Researcher: Which surface of the target does this binder cover?

Modeller: A helical face of a DUF4351 domain-containing protein from unclassified Boseongicola. Exposed leucines, isoleucines and a phenylalanine lie beside flat glycine patches, with charged residues among them.

Researcher: The target sequence is: MRTLSEALAEQGRIEGIAEGKTAGIAEGKIAGIAEGKADTLLRLARLRFGEVSPAREEEIRSAATEQLDAWSEALIFAPDFDAVFEGSSRH

The starting design, a 69-residue minibinder, is: SEEEDESGTAEGRRKKLRKILKALKELKKEITEEAKKNADDPDLREILESIANFIKKLIKLLEKALDDS

Here is the predicted structure of the unmutated complex.
């Protein structure tokens, strides 16, 4: 037979597991979105500029989503690939 | 008239932007279809929809650039 104390402890454990699962899912969503944006940016760069160095590819794949947003938008108007990473104001 | 390699000209730039626009529309379509295939996984669907919205924004910028040039 379960006591009231045991029922409350079990409920707390279930809530803790749910919170941990939610946090893990949120981290996976952030990583998945960044990965998808990085892939999109690399496709655009290759279509427009022909090739992307391994160093630039790694930089893109490790960037936060906000940076990926900025680079992708700059890529549309930049005169060359290096200008994308300089903020594109001078070219 | 310079018809062989116009990548550095206004006409060549427009051709590349149109290729990019077409590629983005196809990619958005593929991602949207993948989200439909995984409708029973709301977390994956949210990831895919976020990427599709990002691509939609880039498509709008490209369309504006092509209209303004």
């Amino acid at each position: 037979m379960r006591t009231l104390s045991e029922a409350l402890a079990e409920q707390g454990r279930i809530e803790g597991i749910a919170e941990g699962k939610t946090a893990g899912i949120a981290e996976g969503k952030i990583a998945g979105i960044a990965e998808g944006k990085a892939d999109t940016l690399l496709r655009l760069a290759r279509l427009r500029f022909g090739e992307v160095s391994p160093a630039r590819e790694e930089e893109i794949r490790s960037a936060a989503t906000e940076q990926l947003d900025a680079w992708s938008e700059a890529l549309i108007f930049a005169p060359d690939f290096d200008a994308v990473f300089e903020g594109s104001s001078r070219h | 008239s310079e018809e062989e390699d116009e990548s550095g000209t206004a006409e060549g730039r427009r051709k590349k932007l149109r290729k990019i626009l077409k590629a983005l529309k196809e990619l958005k379509k593929e991602i949207t279809e993948e989200a439909k295939k995984n409708a029973d996984d709301p977390d994956l669907r949210e990831i895919l929809e976020s990427i599709a919205n990002f691509i939609k924004k880039l498509i709008k910028l490209l369309e504006k650039a092509l209209d303004d040039s």

Modeller: None of these binders has been made or tested; their structures and binding effects are predictions. Two binder helices meet the target. Every change is to the binder, while abbreviated residues such as Ser72 belong to the target.

Researcher: Take leucine 58 to serine, in the second helix, where the leucine rests against Ser72 and Glu73. If built, would this variant beat the starting design?

Modeller: Probably not; it is predicted to fall short. No reliable bound arrangement emerges. Serine is small and polar, so it likely leaves bare a surface that leucine covers.

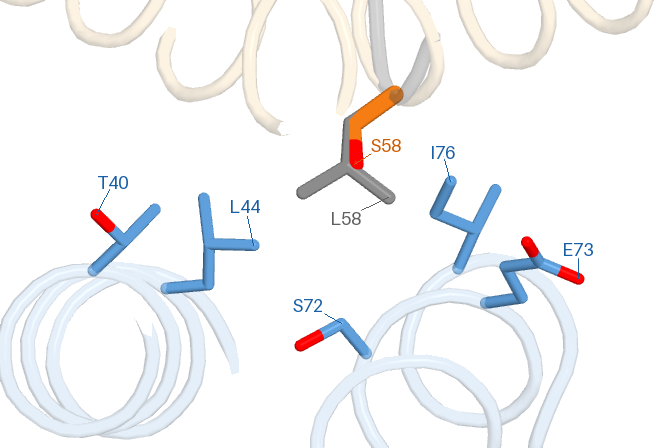
Leucine 58 to serine, overlaid on the earlier pose near Ser72, Glu73 and Ile76, with the old side chain gray, the new one orange and target residues blue. Each close-up shows one of several predicted models, with close polar atoms joined by dashes; the description keeps to bonds found in a majority of the models.

Researcher: Now leucine 58 to tyrosine, with phenylalanine 54 to tryptophan. The phenylalanine touches Lys37, Thr40, Asp69 and Ser72. Is binding up, down or flat?

Modeller: Down, in the prediction, and the binder's placement is uncertain. Two larger side chains may crowd this stretch of helix, though neither can be blamed alone.

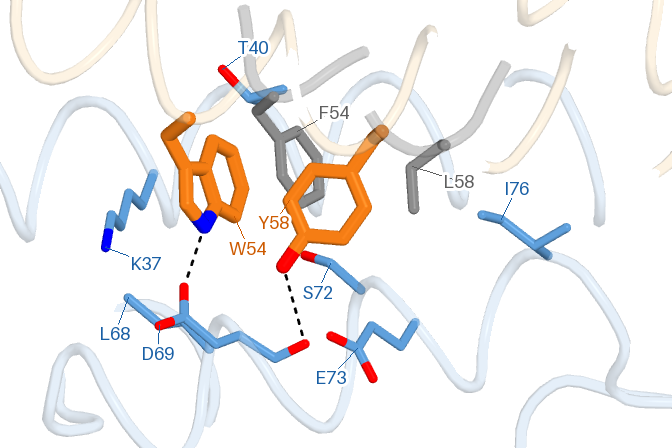
Phenylalanine 54 to tryptophan and leucine 58 to tyrosine, beside Lys37, Thr40, Ser72 and Glu73.

Researcher: Leucine 24, in the first helix, contacts Leu44; leucine 61, in the second, contacts Glu73 and Ile76. What's the verdict on leucine 24 to arginine with leucine 61 to methionine?

Modeller: Unfavourable, with far weaker predicted binding and no trustworthy pose. Burying a charge against Leu44 could be costly, but methionine may contribute too.

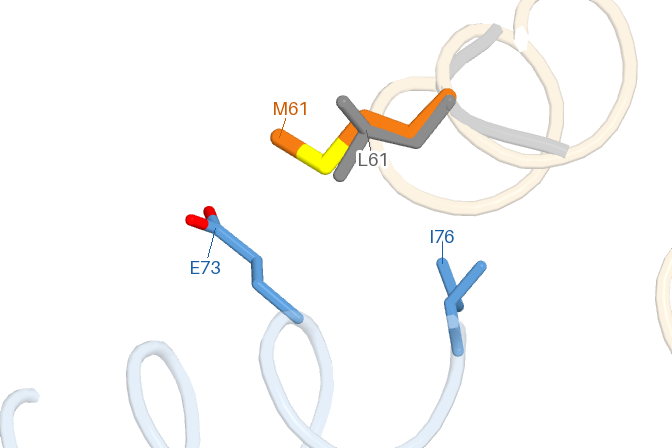
Leucine 61 to methionine, overlaid on the earlier pose beside Glu73 and Ile76.

Researcher: In the second helix, isoleucine 47 meets Lys29, Gly32 and Ile33, and leucine 62 meets Ile76. I'm curious whether isoleucine 47 to phenylalanine plus leucine 62 to phenylalanine holds the target more firmly.

Modeller: No, much less firmly, as modelled. The binder finds no convincing position, perhaps because rigid rings do not fit where the helices approach closely.

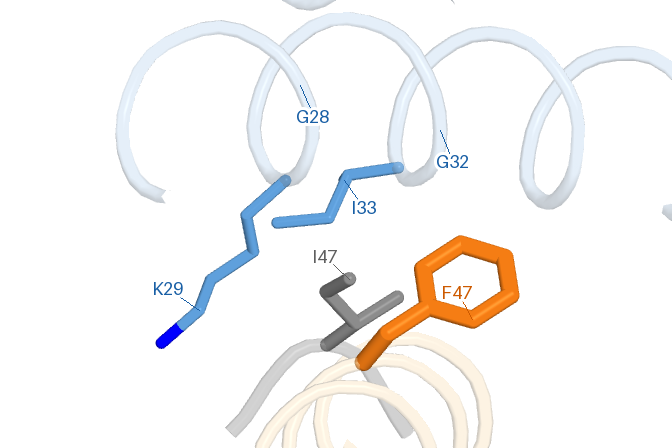
Isoleucine 47 to phenylalanine, near Gly28, Lys29, Gly32 and Ile33.

Researcher: What do glutamate 2 to proline and leucine 17 to tryptophan do to binding? The glutamate sits in a loop without lasting target contact; the leucine, in the first helix, grazes Ile76.

Modeller: They strengthen predicted binding, giving a new running best. Tryptophan hydrogen-bonds to the Ile76 backbone and lies against Phe77, although binder positions 16, 43 and 61 lose contacts. Proline makes no stable contact, so tryptophan, a broad ring with a hydrogen-bond donor, is the likelier cause, but the pair is not separated.

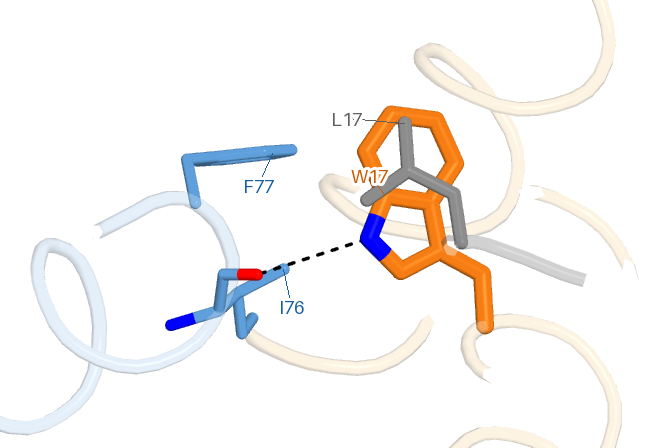
Leucine 17 to tryptophan, beside Ile76 and Phe77.

Researcher: Next, glutamate 30 to lysine and leucine 58 to alanine. The first-helix glutamate has no regular partner; the leucine now touches Ser72, Glu73 and Ile76. Would this variant beat the running best?

Modeller: Probably not; it is expected to fall far short, with no dependable pose. As with serine, shortening position 58 plausibly leaves a gap, though the lysine's share is unknown.

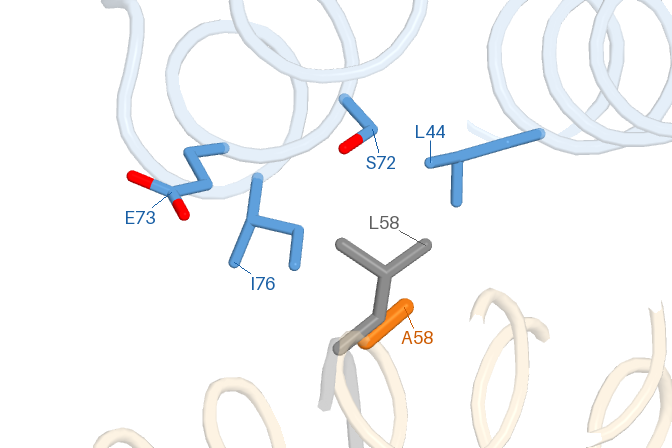
Leucine 58 to alanine, near Leu44, Ser72, Glu73 and Ile76.

Researcher: Leucine 24 to tryptophan comes with alanine 65 to isoleucine. The leucine touches Leu44, and the alanine, late in the second helix, touches Phe77. Up, down or flat?

Modeller: Sharply down, by prediction. The contacts cannot be read with confidence, but either site may lack room for more bulk.

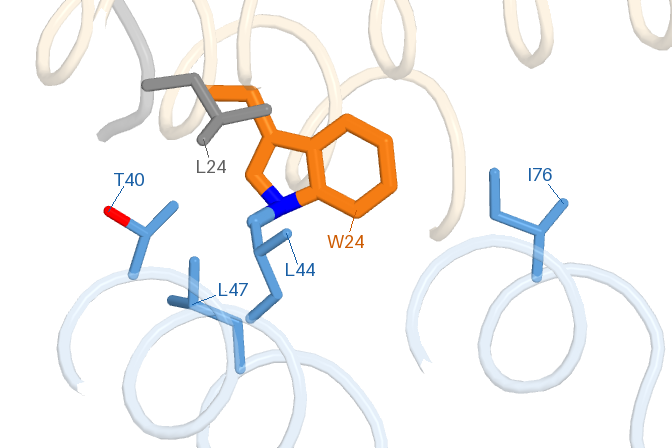
Leucine 24 to tryptophan, near Thr40, Leu44, Leu47 and Ile76.

Researcher: What's the verdict on lysine 16 to methionine? This first-helix lysine no longer keeps any target contact.

Modeller: Favourable: computed binding improves greatly, and the change is carried forward. Methionine lies along Arg48, and the binder's tryptophan 17 gains packing against Ile76, while its isoleucine 20 loses Leu47. A neutral, flexible chain probably suits arginine's hydrocarbon stem better than another positive charge does.

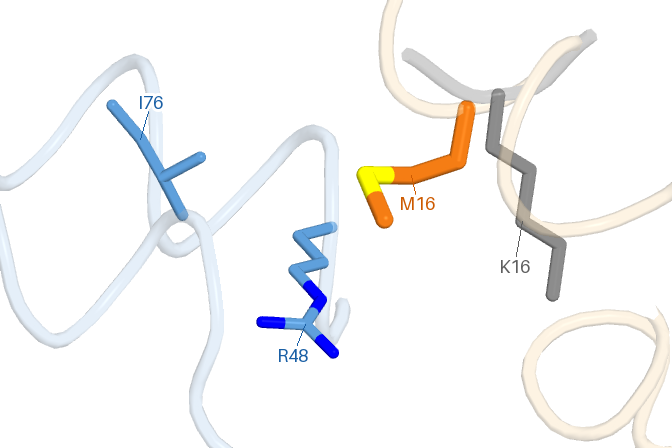
Lysine 16 to methionine, beside Arg48 and Ile76.

Researcher: Isoleucine 51, in the second helix, covers Ile33 and Gly36; phenylalanine 54 retains its original partners. Does isoleucine 51 to glycine with phenylalanine 54 to tyrosine give a firmer hold?

Modeller: No, a far looser one is predicted. Glycine loses touch with the target, tyrosine hydrogen-bonds to Ser72 but loses Asp69, and the binder's leucine 62 leaves Ile76. Glycine removes packing and tends to destabilize helices, making it the stronger suspect.

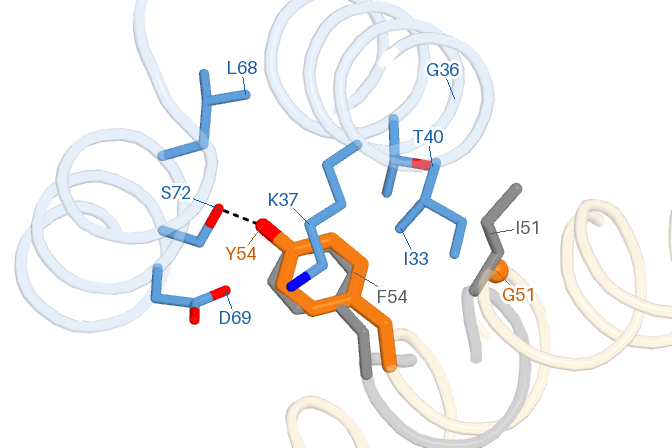
Isoleucine 51 to glycine and phenylalanine 54 to tyrosine, near Ile33, Gly36, Lys37 and Ser72.

Researcher: What does isoleucine 51 to alanine do, at that same patch, alongside lysine 19 to serine? The first-helix lysine leans on Leu47.

Modeller: The pair greatly weakens modelled binding. Alanine makes no lasting contact and serine only brushes Leu47. Binder positions 17 and 47 also lose packing, although its glutamate 30 gains a salt bridge to Arg43. Both variants suggest position 51 needs bulk to reach the flat surface at Gly36.

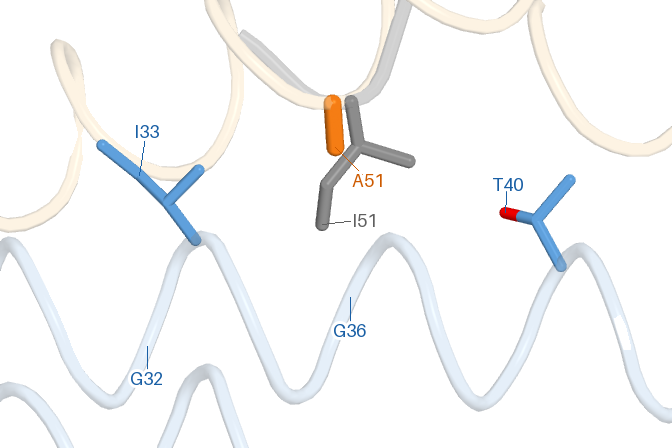
Isoleucine 51 to alanine, near Gly32, Ile33, Gly36 and Thr40.

Researcher: Suppose leucine 24 to arginine and alanine 65 to methionine were combined, replacing the residues against Leu44 and Phe77. Would that beat the running best?

Modeller: Probably not; the prediction puts it far behind, without a credible pose. Every replacement of leucine 24 fares badly, suggesting a snug hydrophobic site, though each has a companion change.

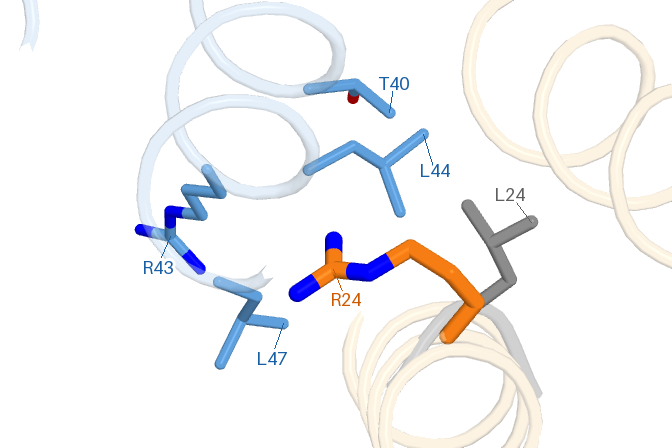
Leucine 24 to arginine, near Thr40, Arg43, Leu44 and Leu47.

Researcher: In the first helix, alanine 23 just reaches Leu47 and leucine 27 touches Thr40. Up, down or flat after alanine 23 to glutamate and leucine 27 to isoleucine?

Modeller: Up, as predicted here, and both join the running best. Glutamate forms a salt bridge with Arg43 while its stem contacts Leu44 and Leu47. Isoleucine rests on Arg43, which also pairs with the binder's glutamate 30. Surrounding that arginine with opposite charge and packing may explain the gain.

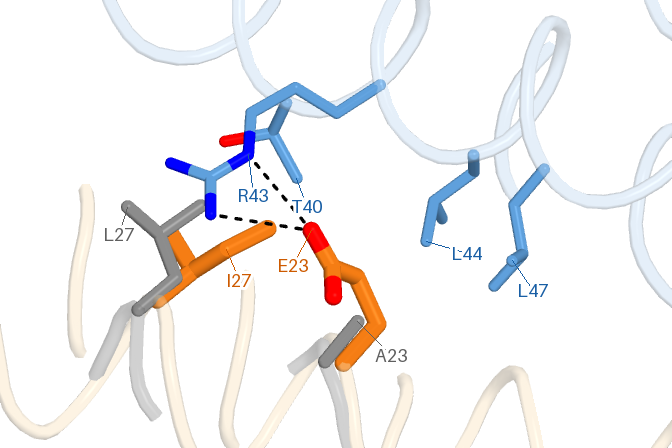
Alanine 23 to glutamate and leucine 27 to isoleucine, beside Thr40, Arg43, Leu44 and Leu47.

Researcher: And the verdict on aspartate 5 to tryptophan, at a loop position with no consistent target contact?

Modeller: Neutral. Predicted binding is about unchanged, so aspartate stays. Tryptophan touches Arg48 and hydrogen-bonds to the backbone of Ala78 and Pro79; these contacts do not explain the lack of gain.

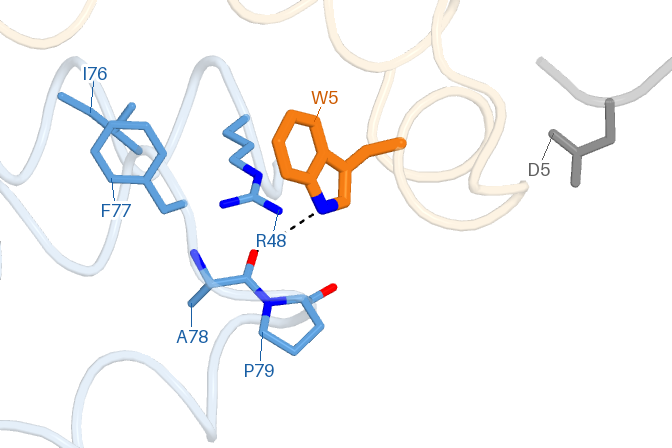
Aspartate 5 to tryptophan, with the old binder overlaid on the new pose, near Arg48, Ala78 and Pro79.

Researcher: Isoleucine 20 currently touches Leu44, and leucine 61 touches Glu73. I wonder whether isoleucine 20 to leucine with leucine 61 to isoleucine grips more firmly.

Modeller: Yes, more firmly in the model, and both are kept. Position 20 now reaches Leu47 and Leu75 as well, position 61 adds Ile76 and Phe77, and the binder's lysine 57 regains its salt bridge with Glu73. These side chains are isomers, so better-fitting branching is the likely reason.

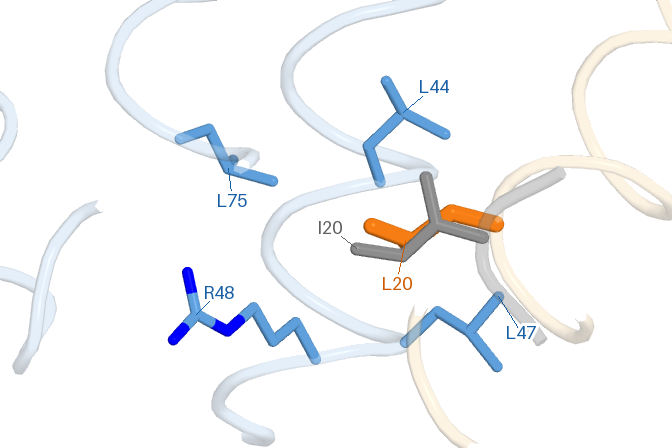
Isoleucine 20 to leucine, near Leu44, Leu47, Arg48 and Leu75.

Researcher: What does leucine 62 to isoleucine do, where the leucine sits against Ile76?

Modeller: Nothing notable; expected binding holds steady, and leucine remains. Isoleucine also touches Ile76, while the binder's leucine 20 loses Leu47. Either shape seems adequate here.

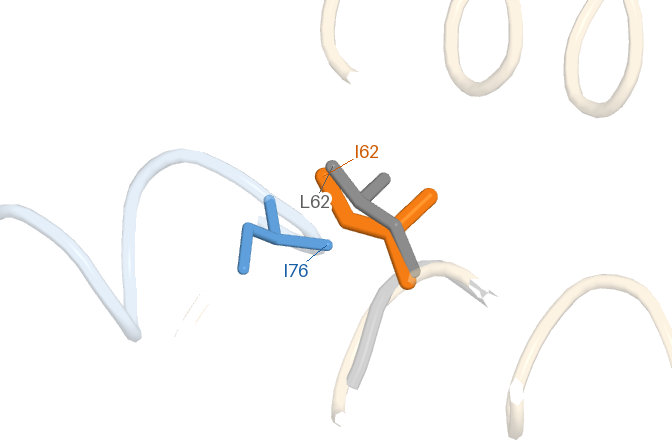
Leucine 62 to isoleucine, beside Ile76.

Researcher: Phenylalanine 54 still meets Lys37, Thr40, Asp69 and Ser72, and neighbouring isoleucine 55 skims Thr40. Would phenylalanine 54 to tyrosine with isoleucine 55 to leucine beat the running best?

Modeller: Probably not; they are predicted to be even, so neither change is kept. Tyrosine retains the packing and hydrogen-bonds to Ser72 and the Lys37 backbone, while leucine settles against Thr40. The new bonds may only repay the cost of stripping water from the hydroxyl. This also points to glycine 51 in the earlier tyrosine variant's decline.

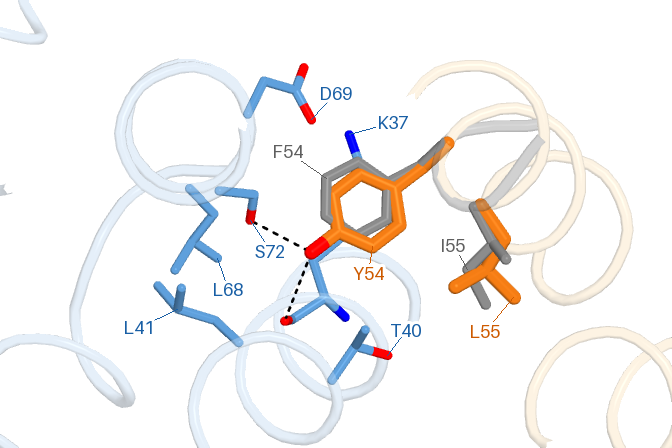
Phenylalanine 54 to tyrosine and isoleucine 55 to leucine, near Lys37, Thr40, Asp69 and Ser72.

Researcher: Leucine 20 nestles among Leu44, Leu47 and Leu75, and glutamate 30 pairs with Arg43. Up, down or flat after leucine 20 to glutamate and glutamate 30 to glutamine?

Modeller: Down, according to the prediction. The new glutamate keeps Leu44 and bridges to Arg48, but loses the other leucines, and glutamine lets go of Arg43. Binder positions 23 and 27 lose some packing, while 55 gains Thr40. The new charge pair probably cannot replace the lost hydrophobic contacts and salt bridge.

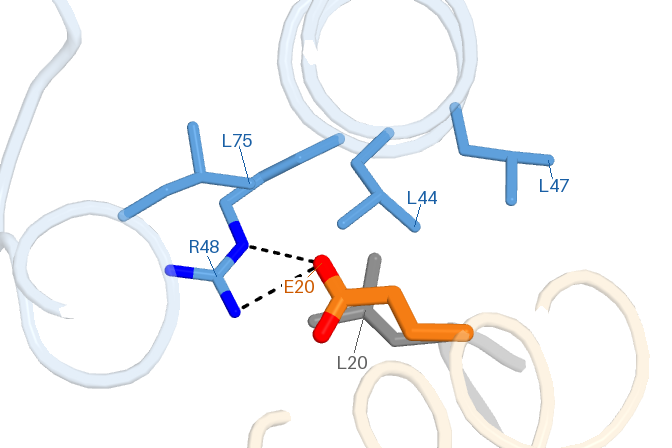
Leucine 20 to glutamate, near Leu44, Leu47, Arg48 and Leu75.

Researcher: Which design is best overall?

Modeller: The one carrying proline 2, methionine 16, tryptophan 17, leucine 20, glutamate 23, isoleucine 27 and isoleucine 61. It has a confidently modelled interface and is predicted to bind far better than the start.

Its sequence is: SPEEDESGTAEGRRKMWRKLLKELKEIKKEITEEAKKNADDPDLREILESIANFIKKLIKILEKALDDS

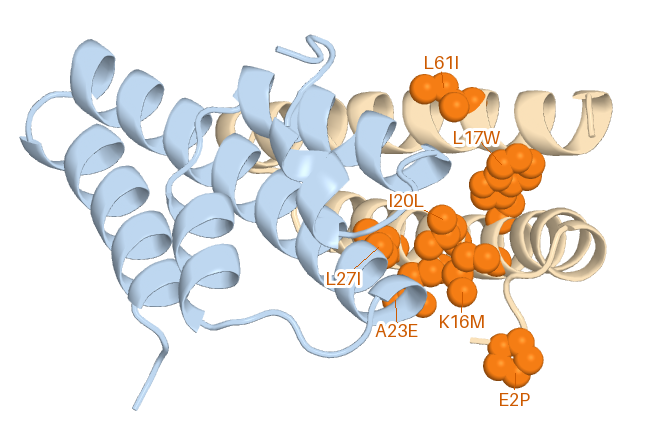
The final complex, with the target pale blue, the binder pale orange and side chains that differ from the start as orange spheres.

Researcher: So what does this target want from a binder?

Modeller: On the binder's first helix, the predictions favor methionine at 16 against Arg48, tryptophan at 17 by Ile76 and Phe77, and leucines at 20 and 24 on the patch around Leu44. Glutamates at 23 and 30 flank isoleucine 27 to engage Arg43.

On the second, they favor branched hydrophobic residues at 47, 51, 58, 61 and 62, phenylalanine or tyrosine at 54, and alanine at 65. Acidic residues at 43 and 46 meet Lys29, and lysine 57 meets Glu73.

They argue against shrinking 51 or 58, putting charge at 20 or 24, and placing large rings at 24, 47, 58 or 62, though most of those warnings rest on paired changes.